# Design review: an antibody Fv against thioredoxin

The binder covers a mixed surface on thioredoxin, a small redox protein: acidic side chains sit around a nonpolar patch, with exposed loop backbone at one edge. The binder is an antibody Fv, with a heavy-chain and a light-chain variable domain. The structures and binding outcomes in this document are computational predictions; none was measured in a laboratory. Residues are numbered sequentially along each chain shown.

Target sequence: MIKVMSPSALEEQTKERALVVFSAPAWCAPCRALKPHVEALSNEVDYPVVDVDIDEAEAIRVMYDVMSVPRIYEFVNGEPVRELKGRTILALRTELAAE

Starting design: VH: DVQLQESGPSLVKPSQTLSLTCSVTGDSIRNKQWSWIRKFPGNRLEYMGYVNADGSTKYNPSLKSRISITRDTSKNQYYLDLNSVTTEDTATYYCANRRLYYWGQGTLVTVSA VL: DIVLTQSPATLSVTPGNSVSLSCRASQSLSDAFHWYQQKSHESPRLLIKYISERISGIPSRFSGSGSGTDFTLSINSVETEDFGMYFCQQFMSKNKTFGGGTKLEIK

The two are predicted to dock like this:
């Protein structure tokens, strides 16, 4: 996965299709449980899977009004187009295929 | 290319609701976020808010319960409603995408008795 | 709200000379900062995104710089088409705000 901490870095990685994972690994146990799944997904897709730690990236957190973690969004052309609800690689593959 | 066009009345009476339409061509509004901005006499710009792809909204706190931003994906349009207007709401109103990269031409709305 | 203070309010310049426009934020920003140009009878146009990234089609005579609370738009060798209003904008906070603008006019 690709870690980003600024709005400009996020736009660069989401110019085309990308997945953006909002997490807080220091205190969010569900985020830590999700990480192996999104890491594995990042190795099988041909677009970026971006890691945003909301404790390190306040501008991004505010920009997208992230009130809870984990959150997973599909981005196209720098804009979030849908939120993904899957928390395993199988569930995420199924949601991505339905696009 | 994406184009945005504002439409609606140019004159609104105090205490009424200001209602504007933004028509989007060259792209679908579905799955994207769309904003309203206004420019007061004296060149002050104010961000009013946006509507998300899922229909949820985020508003400037100064406009709180007076503002509503909605959309109709079948018409490829989104809307501004501003309730209980006063003369202080006289401004040029712009529609734009969420990142403010693309703006409409603007429409002047005068609030006057 | 984050207040952006632009200075000067009006800047008179002879074409061919260079100018700098200032924007100061009431608190530190990440790169969540843009510059807009608005010519007479036109809508605002995004000029520079993320402090220093010029938008495609914007002439190289425009450049942005700064960090923290202090940001600058520079125009090398001003051309007659450059006259108009310039606004800075922040999106670090929930409530996006703009500066009061700098009017660039012919001397």
């Amino acid at each position: 996965m690709i870690k980003v901490m600024s709005p400009s870095a996020l736009e660069e990685q989401t110019k085309e299709r990308a997945l953006v994972v909002f997490s807080a690994p220091a205190w969010c146990a569900p985020c830590r449980a999700l990480k192996p799944h999104v890491e594995a997904l990042s190795n099988e897709v041909d677009y970026p899977v971006v890691d945003v730690d909301i404790d390190e990236a306040e501008a991004i957190r505010v920009m997208y009004d992230v009130m809870s973690v984990p959150r997973i969004y599909e981005f196209v052309n720098g804009e979030p187009v849908r939120e993904l609800k899957g928390r395993t690689i199988l569930a995420l593959r199924t949601e991505l295929a339905a696009e | 290319d994406v184009q945005l066009q504002e439409s609606g009345p140019s004159l609104v009476k105090p205490s009424q609701t200001l209602s504007l339409t933004c028509s989007v061509t060259g792209d679908s509004i579905r799955n994207k976020q769309w904003s309203w901005i206004r420019k007061f006499p004296g060149n002050r710009l104010e961000y009013m808010g946006y509507v998300n792809a899922d229909g949820s909204t985020k508003y400037n706190p100064s406009l709180k319960s007076r503002i509503s931003i909605t959309r109709d994906t079948s018409k490829n349009q989104y809307y501004l409603d501003l309730n209980s207007v006063t003369t202080e709401d006289t401004a040029t109103y712009y529609c734009a995408n969420r990142r403010l990269y693309y703006w409409g031409q603007g429409t002047l709305v005068t609030v006057s008795a | 709200d984050i207040v952006l203070t632009q200075s000067p309010a009006t800047l008179s310049v002879t074409p061919g000379n260079s100018v700098s426009l200032s924007c100061r934020a009431s608190q530190s920003l990440s790169d969540a900062f843009h510059w807009y140009q608005q010519k007479s009878h036109e809508s605002p146009r995004l000029l520079i995104k993320y402090i220093s990234e010029r938008i495609s089609g914007i002439p190289s005579r425009f450049s942005g710089s700064g960090s923290g609370t202090d940001f600058t738009l520079s125009i090398n060798s001003v051309e007659t088409e450059d006259f108009g209003m310039y606004f800075c904008q922040q999106f670090m906070s929930k409530n996006k705000t703009f500066g009061g603008g700098t009017k660039l006019e012919i001397k």

On the target, P7, A59, V62 and M63 form the nonpolar part of the surface. E11, E58, D65 and E79 supply negative charge, S6 and S8 offer polar groups, and N77 and G78 expose backbone.

In the starting design, heavy-chain R99 formed salt bridges with target E11 and E79, while heavy-chain Y101 hydrogen-bonded to E11. Light-chain D31 hydrogen-bonded to target S6 and S8, and light-chain K49 and Y50 both engaged E11. Light-chain F91 and M92 lay against the nonpolar patch and its edge. This design was the first incumbent.

## Heavy-chain A53T

With A53T in place, the target was predicted to be engaged worse than by the incumbent. In CDR-H2, A53 had only grazed target V81, and the pose predicted for T53 was too uncertain to interpret. Threonine is larger and more polar than alanine, which may have suited the nonpolar V81 poorly, but such a slight contact explains little. A53 was retained.

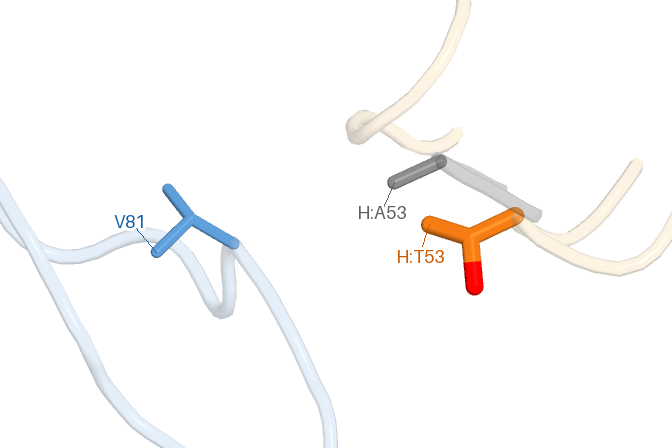
Heavy-chain A53T near target V81, with the old side chain in gray, the new one in orange and the target's residue in blue. Only one of the repeated predictions is pictured each time, with dashes for its possible hydrogen bonds; some don't hold up in repeat predictions, and the text doesn't count them.

## Light-chain D31I

Engineered into the incumbent, the D31I substitution was predicted to loosen binding to the target. In CDR-L1, D31 had hydrogen-bonded to target S6 and S8, including the S8 backbone, and lain against S8. No dependable pose emerged for I31. Isoleucine's side chain has no charge and cannot hydrogen-bond, so the likely cost was the loss of that polar network. D31 stayed.

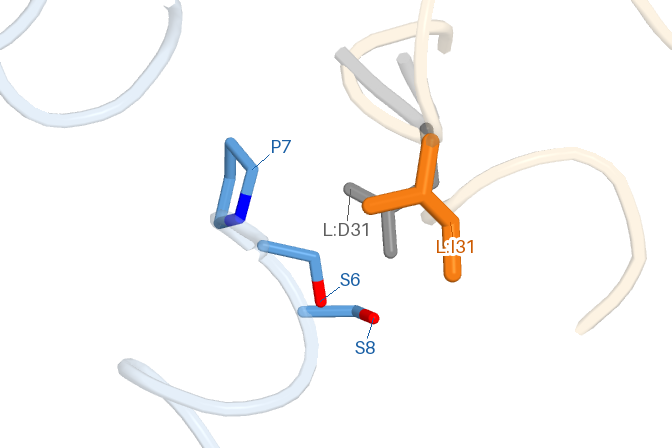
Light-chain D31I laid onto the earlier design's pose, near target S6, P7 and S8.

## Light-chain S93N

Relative to the incumbent, S93N was predicted to bind worse. S93, in CDR-L3, had made only a marginal contact with target V62, and the placement of N93 could not be predicted reliably. Asparagine brings a bulkier polar group towards a nonpolar neighbour, which may have been unfavorable. The contacts alone do not settle the matter, and S93 was kept.

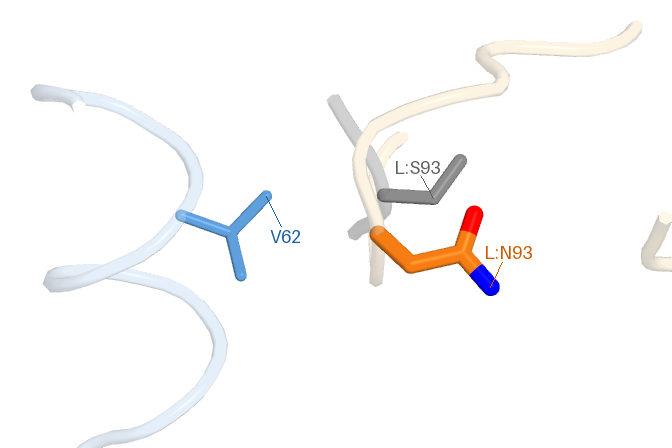
Light-chain S93N near target V62.

## Light-chain E53Q

Binding with E53Q was predicted to improve. The contacts do not show why: in CDR-L2, both E53 and Q53 just brushed target S8. The substitution did remove a negative charge while keeping a polar side chain of similar size. Since the target surface is rich in acidic residues, reduced repulsion is a plausible inference. E53Q was carried forward, and the design containing it became the incumbent.

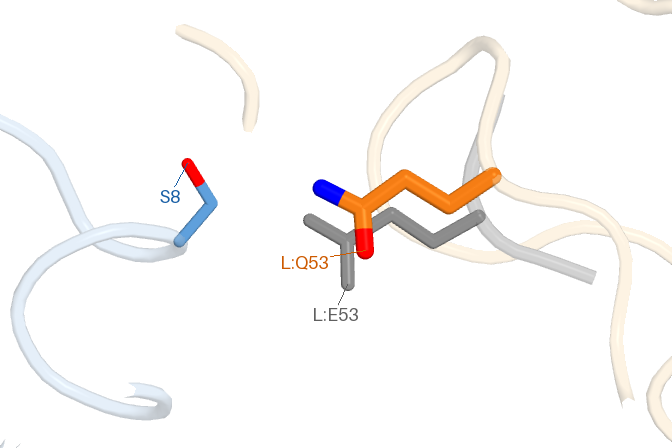
Light-chain E53Q near target S8.

## Heavy-chain Y101R

With Y101R in place, the target was predicted to be engaged about as well as by the incumbent. In CDR-H3, Y101 had hydrogen-bonded to target E11 and rested against it, whereas R101 settled into no lasting contact. Arginine's positive charge may still have been favorable near this acidic surface, offsetting the lost tyrosine contacts. That remains an inference, because no salt bridge was seen. The incumbent was unchanged.

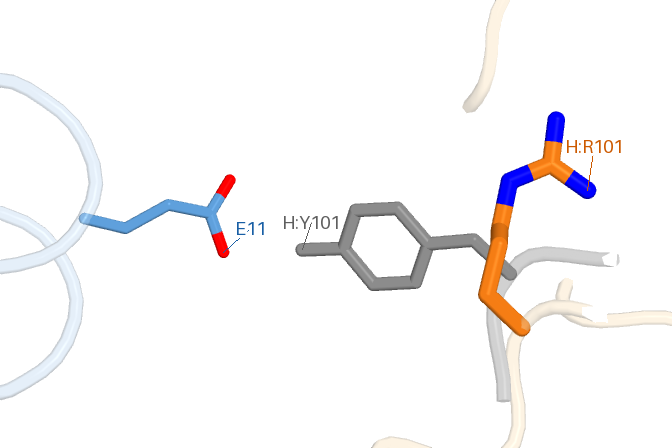
Heavy-chain Y101R near target E11.

## Light-chain D31N

Engineered into the incumbent, the D31N substitution was predicted to loosen binding to the target by a large margin. D31 had again hydrogen-bonded to target S8, reaching both its side chain and its backbone. Asparagine is close to aspartate in size and can hydrogen-bond, yet N31 had no trustworthy predicted pose. The negative charge is the clearest difference, so the charge itself probably mattered here. D31 was retained.

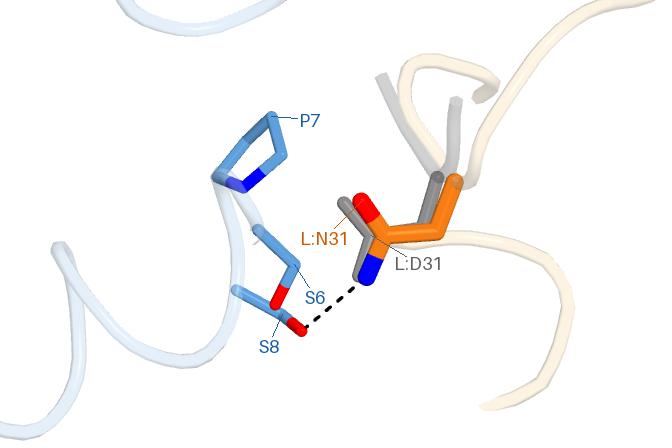
Light-chain D31N near target S6, P7 and S8.

## Heavy-chain K58T

Relative to the incumbent, K58T was predicted to bind about the same. In the incumbent, CDR-H2 residue K58 only skimmed target D65, without the salt bridge seen in the starting design. T58 held no stable contact, while heavy-chain R99 gained a hydrogen bond to target Y64. Losing so weak a contact may have cost little, even though lysine and aspartate carry opposite charges. K58 remained in the incumbent.

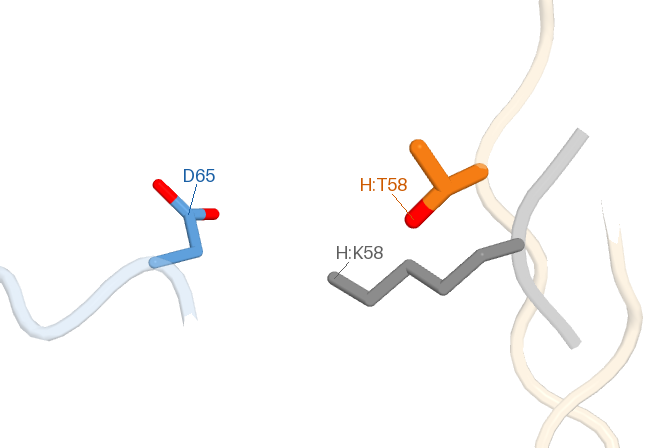
Heavy-chain K58T near target D65.

## Light-chain D31S

Binding with D31S was predicted to worsen by a large margin. D31 had made the same hydrogen bonds to target S8, but S31 had no reliably predicted position. Serine is polar but smaller than aspartate and uncharged. Isoleucine, asparagine and serine all removed the negative charge, and all were predicted to weaken binding, so a polar side chain alone seems insufficient at this position. D31 was kept.

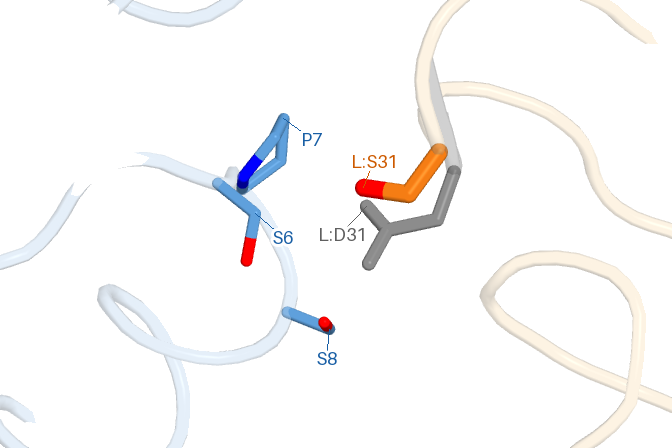
Light-chain D31S near target S6, P7 and S8.

## Heavy-chain R98Y

With R98Y in place, the target was predicted to be engaged about as well as by the incumbent. In CDR-H3, R98 had formed a salt bridge with target E79 and lain against E79 and Y64. Y98 made only a glancing contact with E79. The lost charge pairing seems to have contributed little overall, although the contacts do not show why. R98 stayed.

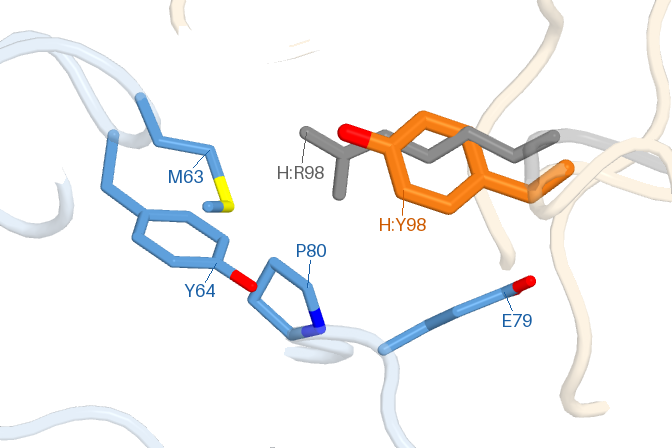
Heavy-chain R98Y near target M63, Y64, E79 and P80.

## Light-chain F91P

Engineered into the incumbent, the F91P substitution was predicted to tighten binding to the target by a large margin. In CDR-L3, F91 had packed against target M63, while P91 made only a light contact there. Elsewhere, light-chain A32 came to rest against target P7, and the backbone of light-chain M92 hydrogen-bonded to the backbone of M63. Proline's smaller size may have let neighbouring residues approach the target more closely. F91P was carried forward alongside E53Q, forming the new incumbent.

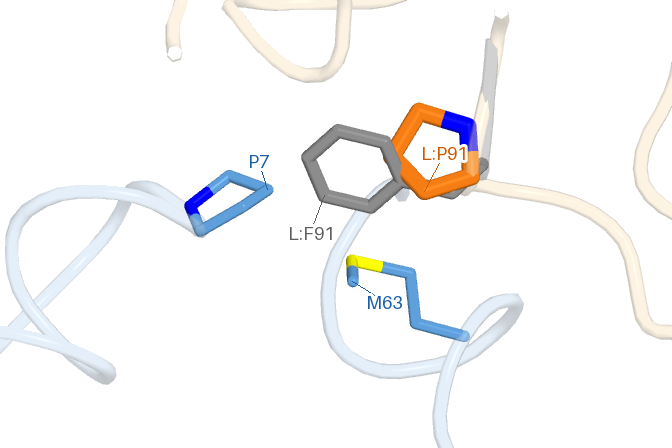
Light-chain F91P near target P7 and M63.

## Light-chain K49Y

Relative to the incumbent, K49Y was predicted to bind worse. K49 is a framework residue, and it had formed a salt bridge with target E11. Y49 still lay against E11, and light-chain S30 gained a contact with target P7, but the charge pairing was gone. Tyrosine is neutral, so the loss of attraction to the glutamate is the likeliest reason. K49 was retained.

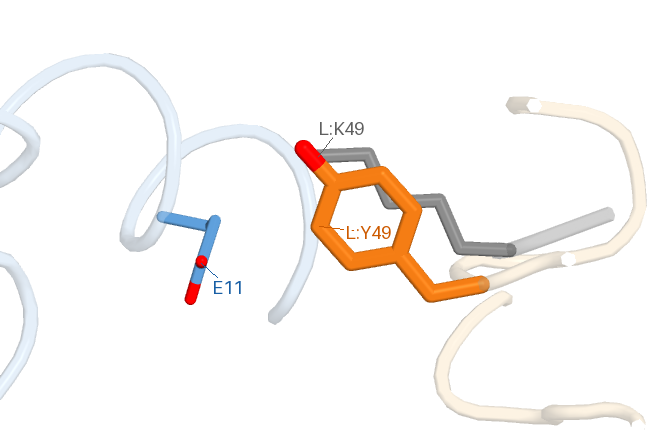
Light-chain K49Y near target E11.

## Heavy-chain R98V

Binding with R98V was predicted to hold at about the same level. V98 kept some packing against target E79 but lost the salt bridge that R98 had made. Nearby, heavy-chain R99 gained hydrogen bonds to target Y64 and the G78 backbone, while giving up its bond to the N77 backbone. This rearrangement may have offset the lost charge pairing. R98 remained in place.

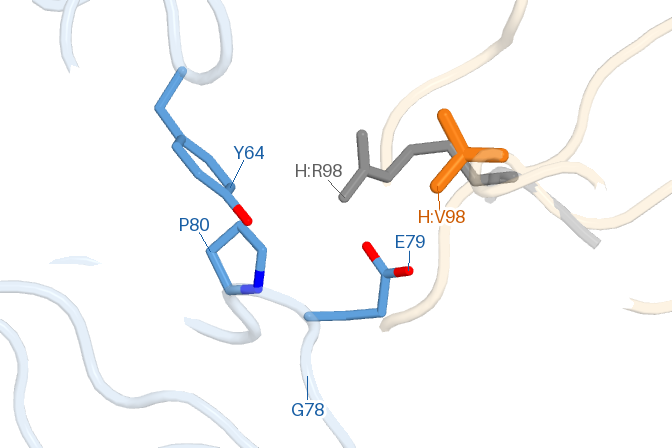
Heavy-chain R98V near target Y64, G78, E79 and P80.

## Light-chain A32T

With A32T in place, the target was predicted to be engaged far worse than by the incumbent. In CDR-L1, A32 had packed against target P7, and T32 touched both P7 and M63. Heavy-chain N31 and R98 also gained contacts. However, light-chain D31 lost its hydrogen bond to target S6, and light-chain M92 lost its backbone pairing with M63. Threonine's extra bulk may have disturbed these neighbours, so added contacts did not mean better predicted binding. A32 was kept.

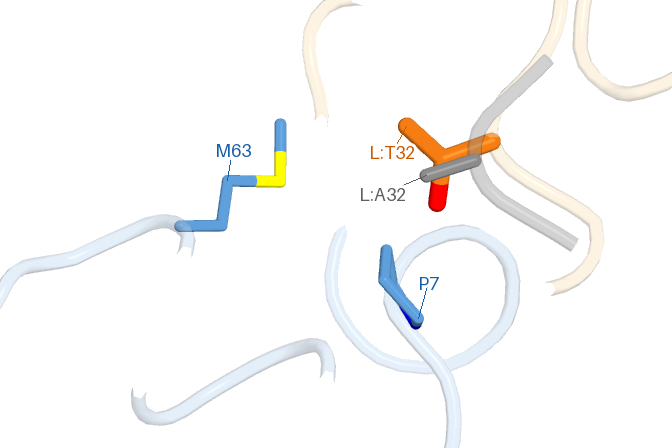
Light-chain A32T near target P7 and M63.

## Light-chain A32I

Engineered into the incumbent, the A32I substitution was predicted to loosen binding to the target by a large margin. The small A32 had fitted against target P7, but I32 had no pose that could be read with confidence. Isoleucine is nonpolar, like alanine, so polarity is unlikely to explain this result. Size could account for both this outcome and that of threonine: the site appears to have little room. A32 stayed.

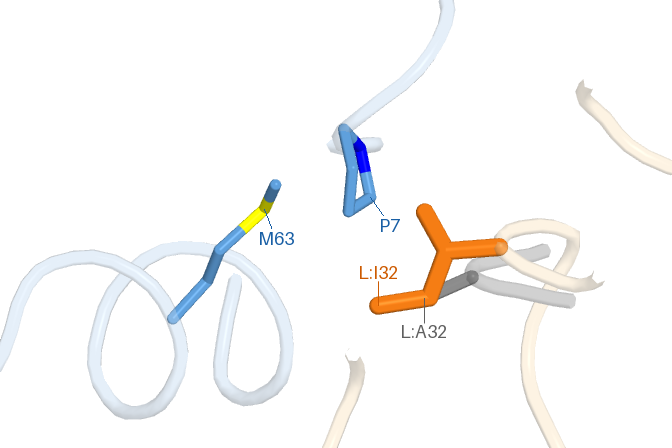
Light-chain A32I near target P7 and M63.

## Light-chain M92Y

Relative to the incumbent, M92Y was predicted to bind better. In CDR-L3, M92 had packed against target A59, V62 and M63, and its backbone had hydrogen-bonded to that of M63. Y92 kept the contacts with A59 and V62 but lost those with M63, and light-chain A32 no longer rested against P7. The contact changes do not explain the gain, though a broad aromatic ring may suit this nonpolar patch. M92Y joined E53Q and F91P in the new incumbent.

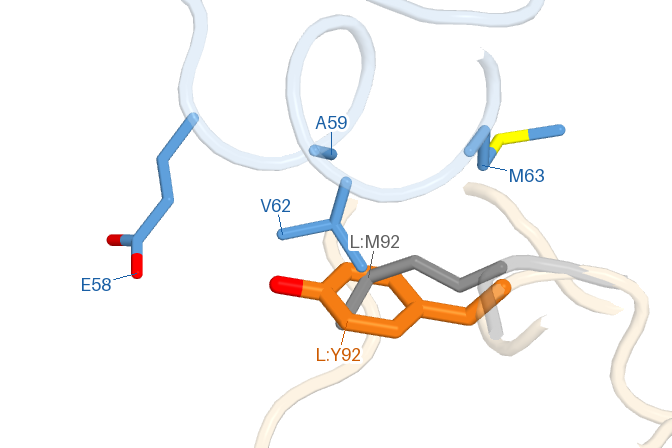
Light-chain M92Y near target E58, A59, V62 and M63.

## Heavy-chain Y101V

Binding with Y101V was predicted to worsen. Y101 had hydrogen-bonded to target E11 and packed against it, while V101 found no stable partner. Heavy-chain R99 also lost its packing against G78. Valine's side chain can neither hydrogen-bond, as tyrosine's can, nor offer the acidic E11 a positive charge, as arginine's can, which may be why it fared worse than either. Y101 was retained.

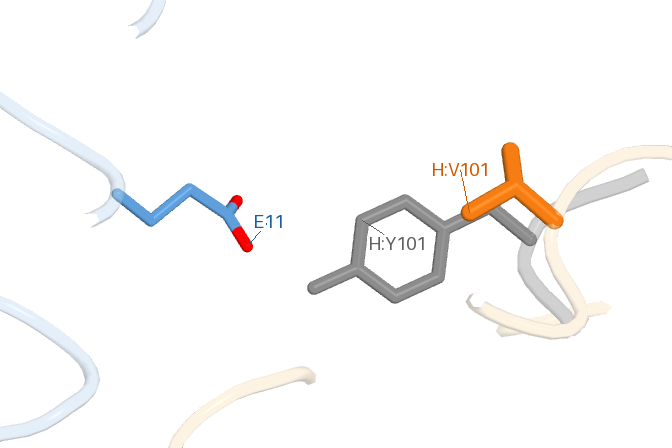
Heavy-chain Y101V near target E11.

## Heavy-chain R98T

With R98T in place, the target was predicted to be engaged about as well as by the incumbent. R98 had formed a salt bridge with target E79, and T98 merely brushed that residue. Light-chain A32 regained its packing against P7, which may have balanced the loss. The incumbent kept R98.

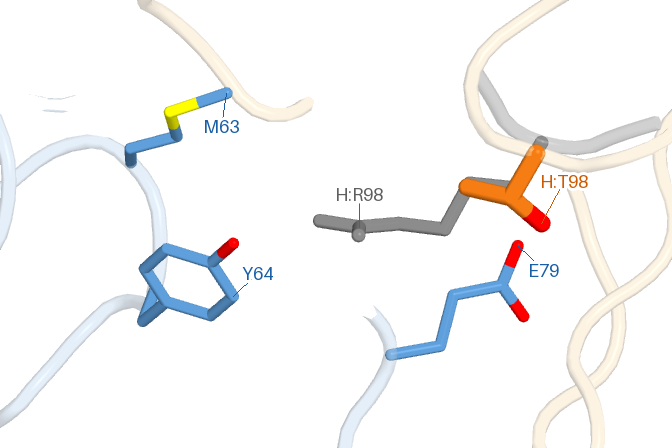
Heavy-chain R98T near target M63, Y64 and E79.

## Heavy-chain R98N

Engineered into the incumbent, the R98N substitution was predicted to preserve binding at about the same level. N98 had only a slight contact with target E79 in place of the salt bridge. Heavy-chain N31 gained packing against V81, the backbone of heavy-chain Q33 hydrogen-bonded to E79, and light-chain K94 moved against Y64 but lost its salt bridge with D65. These mixed changes fit a position whose own side chain matters little. R98 was kept.

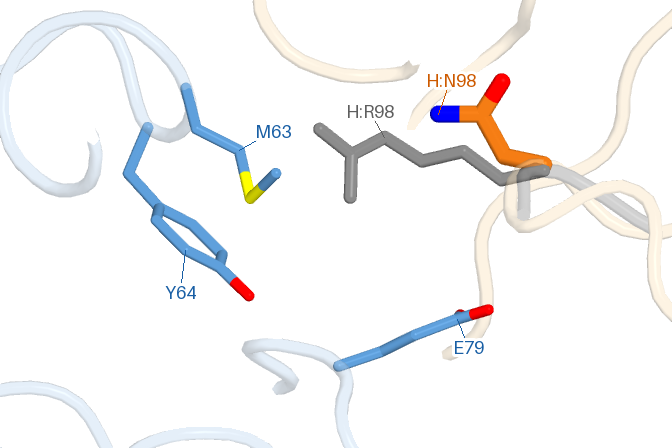
Heavy-chain R98N near target M63, Y64 and E79.

## The final design

The best design overall carried light-chain E53Q, F91P and M92Y, and was predicted to bind far better than the starting design. Its interface was predicted with confidence.

Final design: VH: DVQLQESGPSLVKPSQTLSLTCSVTGDSIRNKQWSWIRKFPGNRLEYMGYVNADGSTKYNPSLKSRISITRDTSKNQYYLDLNSVTTEDTATYYCANRRLYYWGQGTLVTVSA VL: DIVLTQSPATLSVTPGNSVSLSCRASQSLSDAFHWYQQKSHESPRLLIKYISQRISGIPSRFSGSGSGTDFTLSINSVETEDFGMYFCQQPYSKNKTFGGGTKLEIK

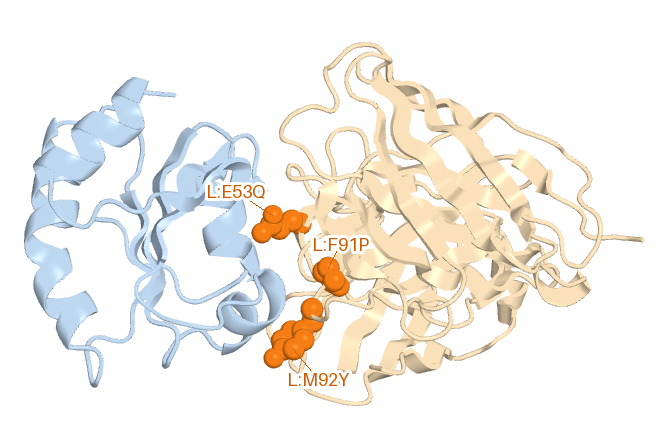
The whole final complex, with the target in pale blue, the binder in pale orange and the side chains that differ from the start as orange spheres.

## What this target wants from a binder

The predictions favor a binder that meets the acidic rim with well-placed positive or hydrogen-bonding side chains. Light-chain K49 should stay positively charged to pair with target E11, since tyrosine was predicted to be weaker there. Heavy-chain Y101 also serves E11; arginine was a predicted equal, but valine was not. Heavy-chain R99 bridged E11 and E79 and reached the N77 backbone in the final design. It is worth preserving on those contacts, although it was never varied, and the same holds for light-chain Y50, which contacted P7, S8 and E11.

Light-chain D31 is the exception to the preference for positive charge. It faces S6 and S8, and every uncharged replacement tried was predicted to weaken binding, so an acidic side chain is favored.

Around the nonpolar patch, side-chain size seems to matter. Light-chain position 32 favors small alanine over threonine or isoleucine. Position 91 favored proline over phenylalanine, and position 92 favored tyrosine over methionine, though the reasons remain inferences. Light-chain S93 and heavy-chain A53 are best left alone on present evidence, since the single replacement tried at each was predicted to be worse.

Heavy-chain R98 is the most permissive position tested: tyrosine, valine, threonine and asparagine all gave about the same predicted binding, despite losing the salt bridge with E79. Heavy-chain K58 also tolerated its one replacement, threonine. These positions offer room for changes made for other reasons. At light-chain position 53, neutral glutamine was favored over glutamate, which suggests avoiding needless negative charge near this acidic surface.